# Designing a minibinder for a Myxococcota four helix bundle protein

The target is a four helix bundle protein from Myxococcota.

Target sequence: MFGFRKLDVYKCAVQALPLAYGLADRADSEMKRQLKRAVLSISLNVAEGTGRRGDDQRQFYRIARGSALECAAVLDAIVALGDVEQEETSALEELLMRIVAMLTKMSAG

Starting binder sequence: DKESLKGMTAEEAKEHARGAFNGLKEGGHDPAEMKELLAELAEEASGEMKEELESVVAIKDADDAFDALADLFADAVEEMVEQEEEEEEEESQ

Predicted structure:
Amino acid sequence: MFGFRKLDVYKCAVQALPLAYGLADRADSEMKRQLKRAVLSISLNVAEGTGRRGDDQRQFYRIARGSALECAAVLDAIVALGDVEQEETSALEELLMRIVAMLTKMSAG
Amino acid sequence: DKESLKGMTAEEAKEHARGAFNGLKEGGHDPAEMKELLAELAEEASGEMKEELESVVAIKDADDAFDALADLFADAVEEMVEQEEEEEEEESQ
Repeated sequence: MFGFRKLDVYKCAVQALPLAYGLADRADSEMKRQLKRAVLSISLNVAEGTGRRGDDQRQFYRIARGSALECAAVLDAIVALGDVEQEETSALEELLMRIVAMLTKMSAG
Repeated sequence: DKESLKGMTAEEAKEHARGAFNGLKEGGHDPAEMKELLAELAEEASGEMKEELESVVAIKDADDAFDALADLFADAVEEMVEQEEEEEEEESQ
């Protein structure tokens, strides 16, 4: 039993969408697409895991976790390129850290 | 966090999903761009998810496609709630 529910991961993943889209619009076209694609993939793979059990379910949670880590890496790049300030990413980064922590536990086999 | 663990019913989760997608439309984000990204994700997906994404992408009106995507996530929430309820019943035996 975890200290959270599967719905909590889903909630955080969906909350990340508008935050990521808002930041992505200030990045160049390649980083913009990468961020939007990665954040959508988190929610889709969490939802896909819903219809699975056992090792299959855990594999989709691992994919969702990889997408969350990719989001974080793209955010770091956008800040390093000067497209946004570090302070502007903190709400999204906090959500991504929570998502990664929850998915790490949910995907442990 | 503990407060988020306590409160979400299936209906609250559905409204949360619809609210997030409505927020994207209110922010002026391009629905056609969303459909392009969904098409790319559908090419990588398999099974039922691939078919569901392809169905959303096939909708010509971009606002209708947004609504269909929100419904897809709402259906996934219902399945999550049912799955957690089944697991709780099995644990209480």

All structures and binding outcomes here come from computed predictions, not measurements.

## Binder helices 3 and 1

The starting design is the first incumbent, the best design so far, on which each step builds. Its Met49, in helix 3, rests against target Glu48. How does Met49Arg stack up against it on predicted binding?

Roughly level, so the incumbent stays. Arg49 forms a salt bridge with Glu48 and touches target Asn45, while binder Val81 and Gln83 lose their packing with target Leu7 and Arg53. The gains and losses may simply cancel.

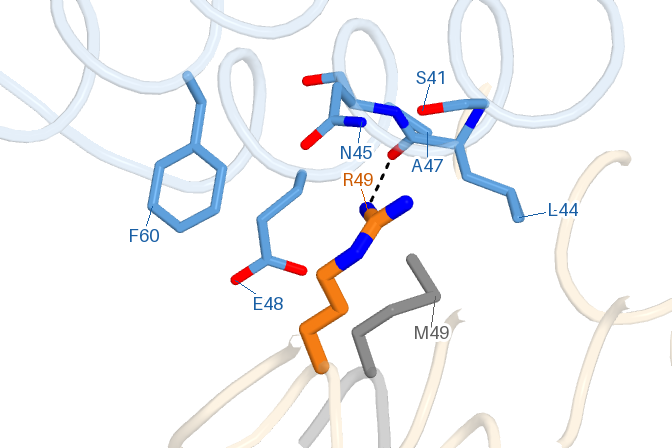
Met49Arg near target Asn45 and Glu48, with the old side chain in gray, the new one in orange and target residues in blue. Throughout, dashed lines are the polar contacts of just the one model drawn; a bond that most other predictions lack is treated as absent in the text.

Binder His16, in helix 1, lies against target Lys11. Does the swap His16Lys damage predicted binding?

It does, and the prediction no longer settles on a reliable complex. Histidine is mostly neutral, whereas lysine is positive, so repulsion from Lys11 is a likely cause. His16 stays.

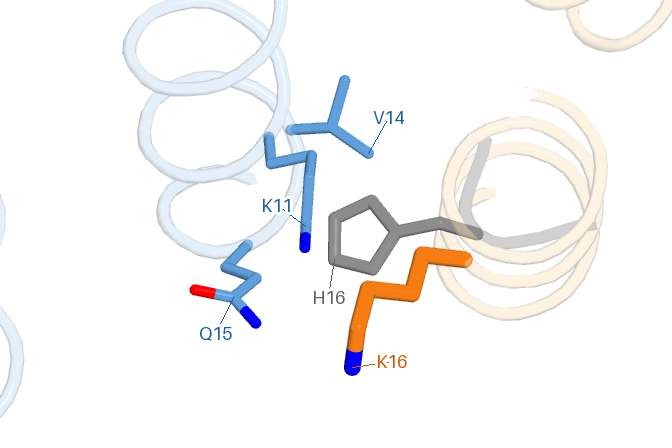
His16Lys beside target Lys11, Val14 and Gln15.

## The faces of binder helices 2 and 4

In binder helix 2, Glu33 makes a salt bridge with target Lys36, and Leu37 nestles against target Lys36, Arg37 and Leu40. In helix 4, Glu84 hydrogen-bonds to the backbone of target Lys6. Do Glu33Lys, Leu37Arg and Glu84Lys together predict a better binder, a worse one or an equivalent?

A far worse one, with no dependable placement on the target. All three swaps bring positive charge to surfaces that are already positive, which probably explains the fall, though none can be blamed individually. The set is discarded.

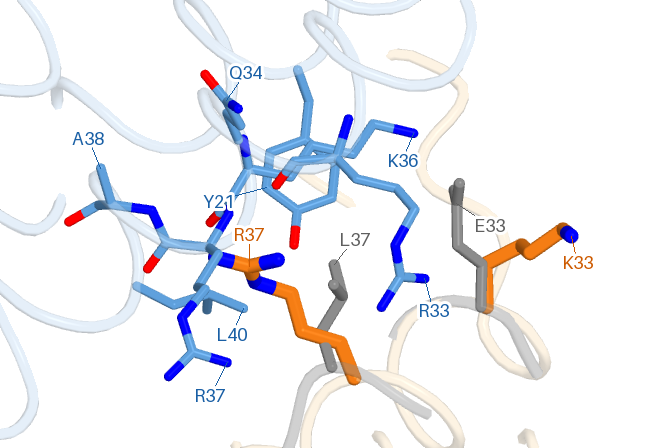
Leu37Arg and Glu33Lys, laid onto the incumbent's pose, near target Arg33, Lys36, Arg37 and Leu40.

Binder Ser4, in helix 1, only grazes target Asp8. Leu53, in helix 3, meets target Leu44, and Met80, in helix 4, sits against target Leu7, Tyr10 and Thr50. If Ser4Ala, Leu53Glu and Met80Arg are introduced, is binding predicted to drop?

Yes, steeply, and the binder's position becomes uncertain. Two of the swaps put charges into largely nonpolar contacts, where giving up water is costly. That seems a likelier cause than the small change at position 4, but the step does not separate them. None is kept.

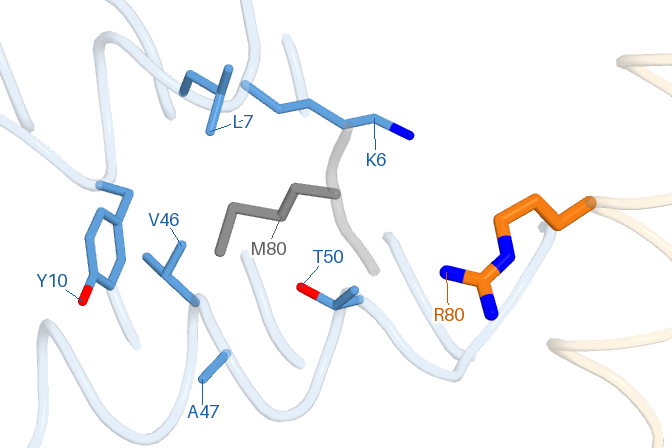
Met80Arg, laid onto the incumbent's pose, among target Leu7, Tyr10 and Thr50.

Binder Leu37 covers target Leu40 and the long side chains of Lys36 and Arg37. How does Leu37Gly alone compare with the incumbent on predicted binding?

It falls behind, and no trustworthy complex emerges. Glycine removes the side chain that fills this space and also tends to loosen a helix. Either effect could contribute, and Leu37 is retained.

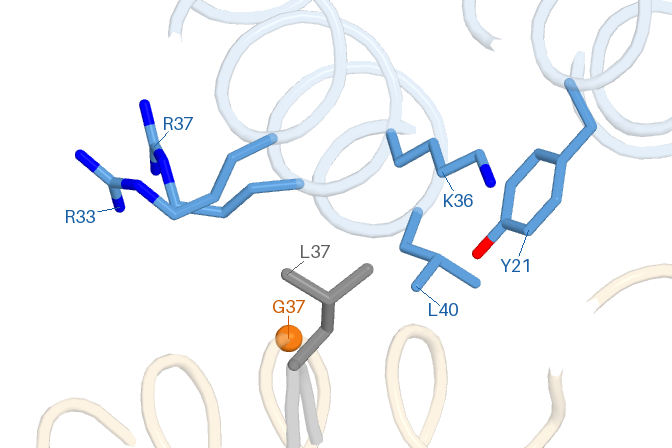
Leu37Gly opposite target Lys36, Arg37 and Leu40.

Toward the end of helix 4, binder Glu87 forms a salt bridge with target Lys6. Does Glu87Ser harm predicted binding?

It doesn't; the prediction is stable. Ser87 makes no lasting contact with the target, and binder Val81 slips off target Leu7. The salt bridge appears dispensable, perhaps because water competes for exposed charges. With nothing gained, the incumbent stays.

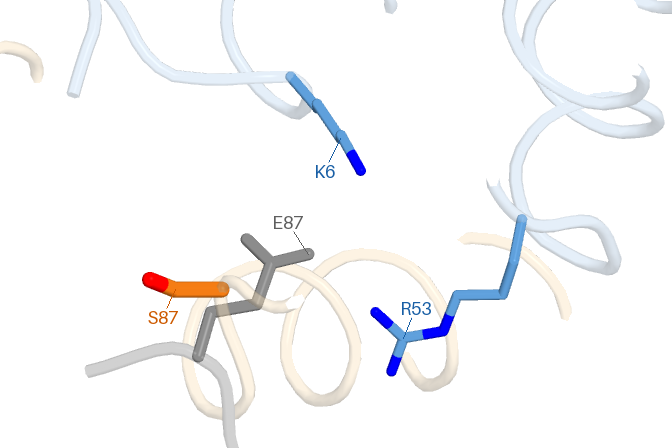
Glu87Ser near target Lys6 and Arg53.

Binder Ala17, in helix 1, touches target Tyr10. In helix 2, Glu33 pairs with target Lys36, and Glu40 with target Arg33 and Arg37. Is a variant with Ala17Lys, Glu33Ala and Glu40Lys expected to bind better, worse or equally well?

Far worse, and it has no convincing docked position. Lys17 may crowd a spot that held only a methyl group, while Lys40 would face the arginines with a like charge. The share of Glu33Ala is unknown, and all three swaps are dropped.

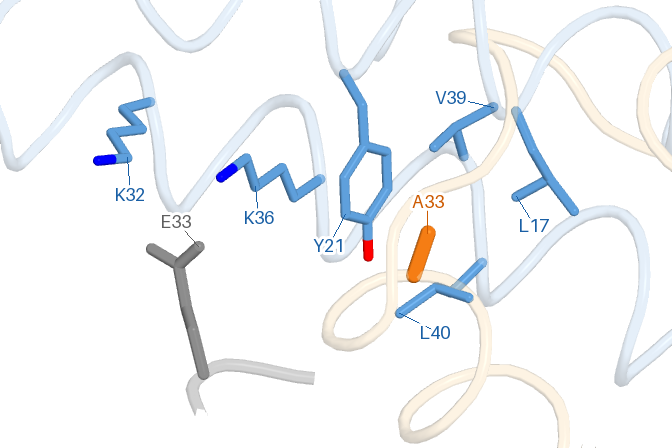
Glu33Ala, laid onto the incumbent's pose, near target Lys32, Lys36 and Leu40.

Binder Gln83, in helix 4, hydrogen-bonds to target Lys6, Gln57 and the backbone of Thr50, and leans on target Arg53. With Gln83Met in place, is binding predicted to fall?

Yes, and the modelled complex becomes unreliable. Methionine has a similar reach but lacks the amide that makes those hydrogen bonds, so this polar corner probably suits glutamine better. Gln83 remains.

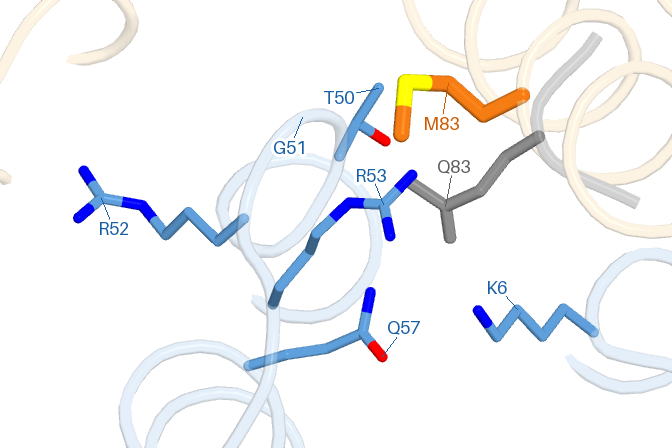
Gln83Met among target Lys6, Thr50, Arg53 and Gln57.

## The rim of the interface

Near the start of helix 1, binder Leu5 lies against target Asp8. Where does Leu5Met stand relative to the incumbent on predicted binding?

Behind it, without a well-defined pose. Both side chains are nonpolar and of similar size, and the contacts do not explain the decline. The swap is set aside.

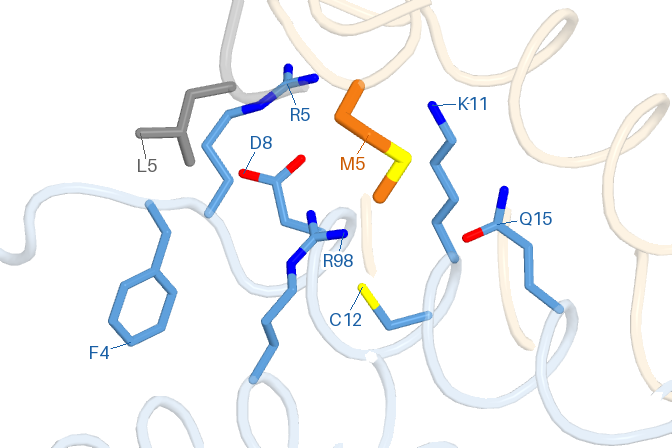
Leu5Met, laid onto the incumbent's pose, near target Arg5, Asp8 and Lys11.

Binder Glu79, in helix 4, just brushes target Thr50 and Gly51. Does Glu79Gln weaken predicted binding?

It doesn't; the result is about the same. Gln79 brushes the same residues, and elsewhere binder Glu36 gains a salt bridge with target Arg33. The charge at position 79 seems to matter little, which fits its lack of a charged partner. The incumbent is unchanged.

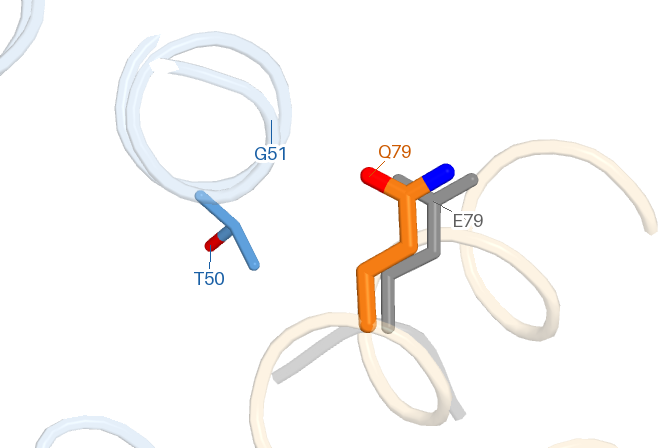
Glu79Gln beside target Thr50 and Gly51.

Asp1, at the binder's amino terminus, has no consistent contact with the target. Does Asp1Tyr give a better, worse or equivalent predicted binder?

A worse one, whose placement is in doubt. There is no lost contact at position 1 to account for this. Removing a negative charge might weaken long-range attraction to the target's basic surface, but that is speculation. Asp1 stays.

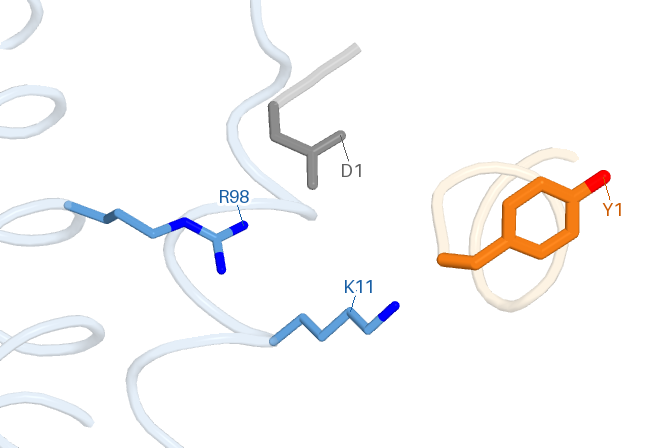
Asp1Tyr, laid onto the incumbent's pose, with target Lys11 and Arg98.

Binder Glu33 both rests against target Lys36 and forms a salt bridge with it. Suppose Glu33Met is introduced alone: is binding predicted to drop?

No, it is predicted to rise sharply, and this variant becomes the incumbent. Met33 makes only glancing contact with target Lys32, Arg33 and Lys36. Elsewhere, binder Glu36 and Glu90 gain salt bridges with target Arg33 and Arg53, and Gln83 hydrogen-bonds to the backbone of target Arg52. Binder Val81 and Gln83 lose their packing with target Leu7 and Arg53. Methionine's own contacts hardly explain so large a gain, which may instead reflect a shift in how the whole binder sits.

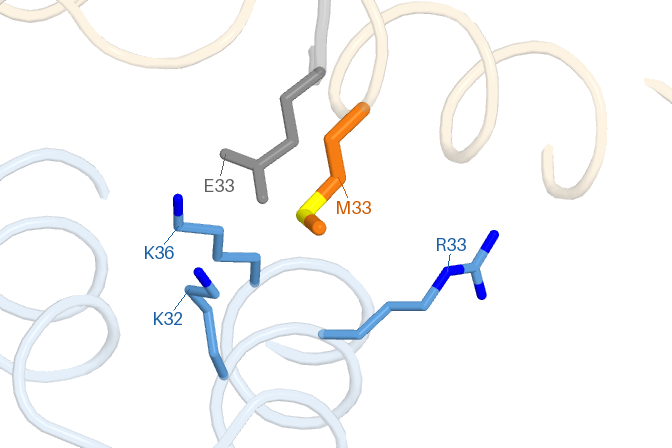
Glu33Met near target Lys32, Arg33 and Lys36.

## The central patch and its flanks

In the incumbent, binder Leu24 in helix 1 touches target Tyr21, and Glu87 pairs with target Lys6. Binder Phe73, in helix 4, lies against target Tyr10, Ser43 and Leu44, and its backbone hydrogen-bonds to Tyr10. How do Leu24Val, Phe73Leu and Glu87Leu together measure up on predicted binding?

They come in behind and are not kept. Val24 touches target Leu17, Pro18 and Tyr21, Leu73 holds its other contacts but no longer reaches Leu44, and Leu87 finds no regular partner. Binder Leu5 and Ala20 gain contacts, but His29 lets go of target Tyr21 and Asp25, and Met80 of target Val46.

Since serine was tolerated at position 87, the missing salt bridge is a weak suspect. The smaller side chains at 24 and 73 may fit less well, although neither is tested alone.

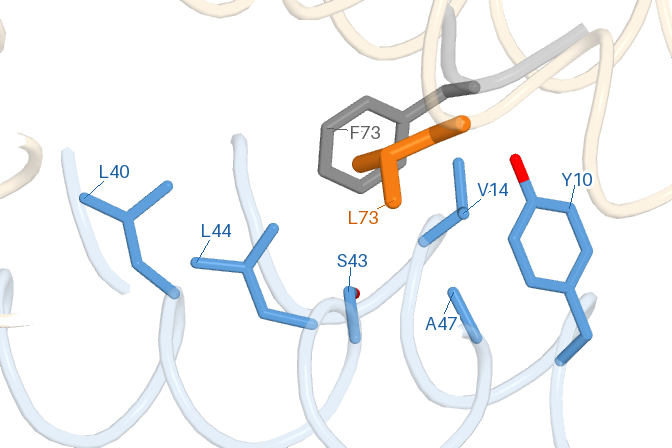
Phe73Leu among target Tyr10, Ser43 and Leu44.

Binder Ala76, in helix 4, makes only light contact with target Tyr10 and Ala47. Does Ala76Ile damage predicted binding?

It doesn't; the prediction improves, and Ile76 joins Met33 in the new incumbent. Isoleucine sits firmly against both Tyr10 and Ala47, probably filling a nonpolar gap that alanine leaves open. The gain comes even though binder Phe73 loses touch with target Ser43 and Gln83 loses its bond to the backbone of target Arg52.

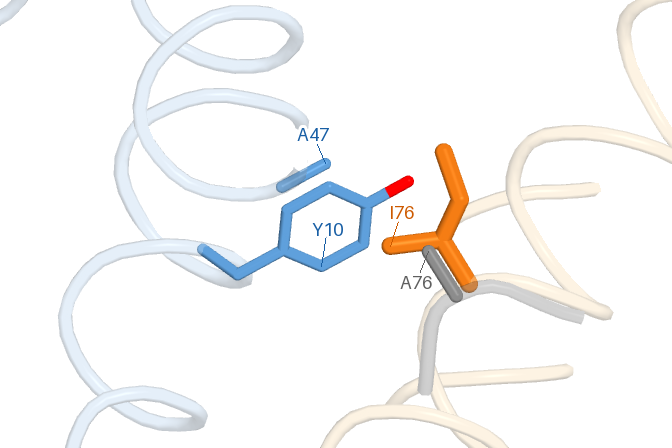
Ala76Ile beside target Tyr10 and Ala47.

Binder Met33 now rests on target Lys32 and Arg33, and Met49 on target Ala47 and Glu48. Ala70, in helix 4, makes no persistent target contact. Are Met33Glu, Met49Arg and Ala70Val predicted to make a better binder, a worse one or an equivalent?

A far worse one, so the incumbent holds. Glu33 regains its salt bridge with target Lys36, Arg49 touches Glu48 without forming one, and Val70 stays clear of the target. Binder Leu5 replaces Ala13 against target Leu7, and Glu90 loses its pairing with target Arg53.

Undoing Glu33Met may contribute, as may fitting a bulkier, branched valine into helix 4. Met49Arg was neutral in the starting design but need not be here. The cause cannot be assigned to any one swap.

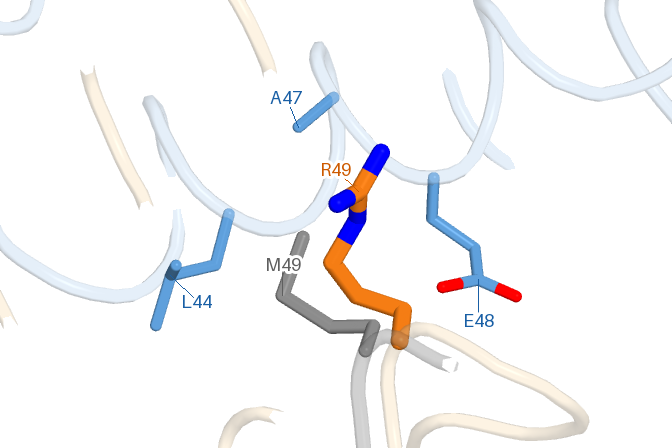
Met49Arg near target Leu44, Ala47 and Glu48.

Binder Leu41, in helix 2, is seated against target Leu40, Ser41 and Leu44. Would Leu41Thr lower predicted binding?

Yes, by a wide margin, leaving no credible pose. Threonine is shorter, more polar and less at home in a helix, so it probably cannot cover the target's leucines. This single swap marks Leu41 as a likely anchor, and the leucine stays.

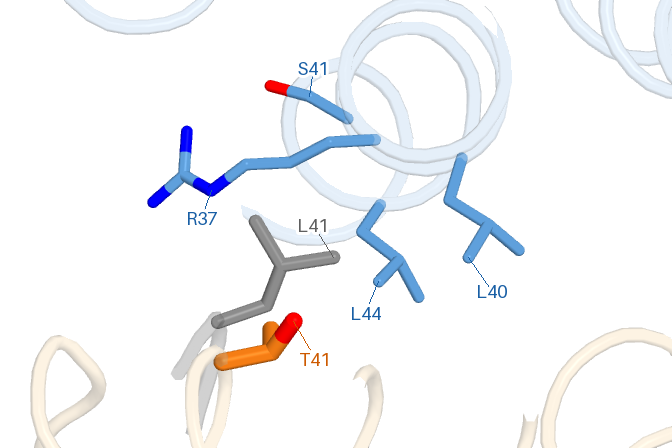
Leu41Thr, laid onto the incumbent's pose, facing target Leu40, Ser41 and Leu44.

In helix 1, binder Ala20 touches target Pro18, and Phe21 touches target Leu17. Binder Met33 lies along target Lys32 and Arg33. How does a variant with Ala20Val, Phe21Ile and Met33Glu stack up on predicted binding?

Ahead of the incumbent, which it replaces with all three swaps kept. Val20 spans target Val14, Leu17 and Pro18, Ile21 only skims Leu17, and Glu33 pairs with Lys36 again. Binder Phe73 trades its packing on target Tyr10 for Leu17, and Leu41 reaches target Arg37. Binder Ala13 and Leu24 lose contact with target Leu7 and Pro18, respectively.

Closer nonpolar packing around Leu17 is a plausible reason, though no swap earns the credit alone. The result also shows that a design can improve while giving up Met33, so the best choice there may depend on the rest of the binder.

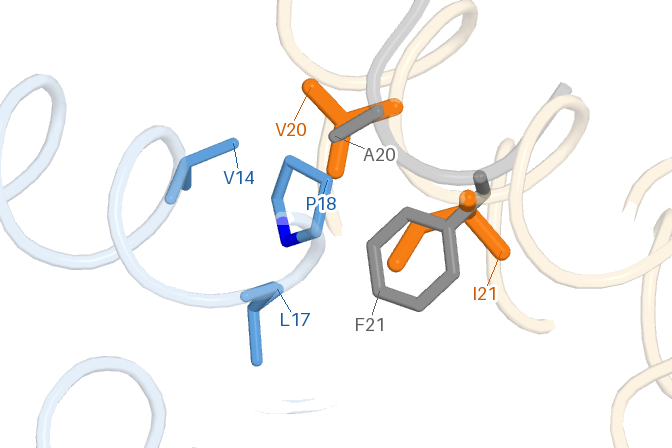
Ala20Val and Phe21Ile opposite target Val14, Leu17 and Pro18.

## The near end of binder helix 1

The binder's own Lys6, in helix 1, has no stable contact with the target. Does Lys6Glu hurt predicted binding?

It doesn't; the prediction holds level. Glu6 forms a salt bridge with target Arg98, and binder Glu84 comes to rest against the target's Lys6. An exposed charge pair at the edge apparently adds little, and the swap is not adopted.

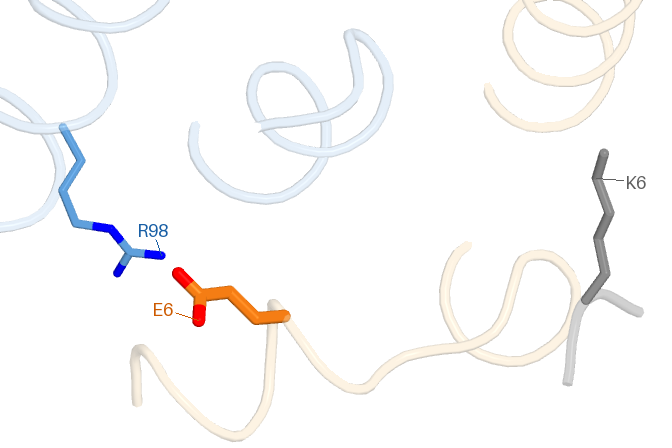
Lys6Glu near target Arg98, with the incumbent laid onto the variant's pose.

## What this target wants

The best design overall differs from the start by Ala20Val, Phe21Ile and Ala76Ile, with position 33 back to glutamate. It is predicted to bind far better than the starting design, and its interface is modelled with confidence.

Final binder sequence: DKESLKGMTAEEAKEHARGVINGLKEGGHDPAEMKELLAELAEEASGEMKEELESVVAIKDADDAFDALADLFADIVEEMVEQEEEEEEEESQ

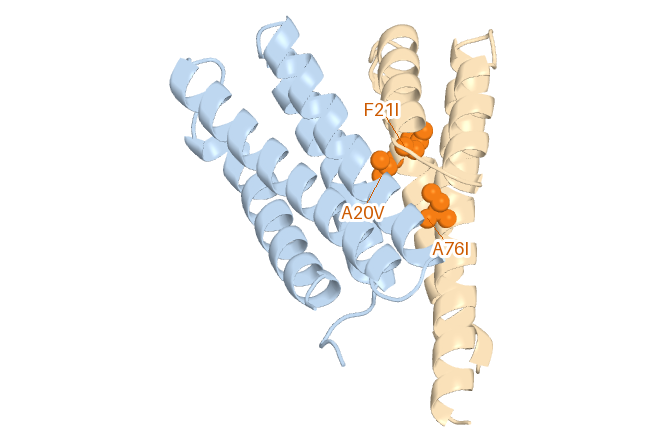
The whole final complex, with the target in pale blue, the binder in pale orange and the side chains that differ from the start as orange spheres.

The predictions favor well-fitted nonpolar side chains across the centre. Binder Leu37, Leu41 and Leu53 cover the patch around target Leu40 and Leu44, while Val20 and Phe73 meet target Val14 and Leu17. Binder Ile76, Val77 and Met80 gather around target Tyr10, and Leu24 and His29 meet target Tyr21. Single swaps support leucine at 37 and 41 and isoleucine at 76; evidence for the others comes from combined swaps or contacts alone.

Around that centre, the predictions favor acidic or neutral residues facing the target's lysines and arginines. Binder Glu40 and Glu44 pair with target Arg37, and Glu90 with target Arg53. Position 83 prefers glutamine to methionine, and position 33 can carry glutamate or methionine depending on context. Individual salt bridges can count for little: adding one at 6 or 49, or removing one at 87, leaves predicted binding level.

The predictions argue against shrinking Leu37 or Leu41, putting charges into nonpolar contacts, and placing positive residues opposite the target's basic ones. They also favor keeping binder Asp1 and Leu5, where the swaps tried fare worse for reasons the contacts do not reveal.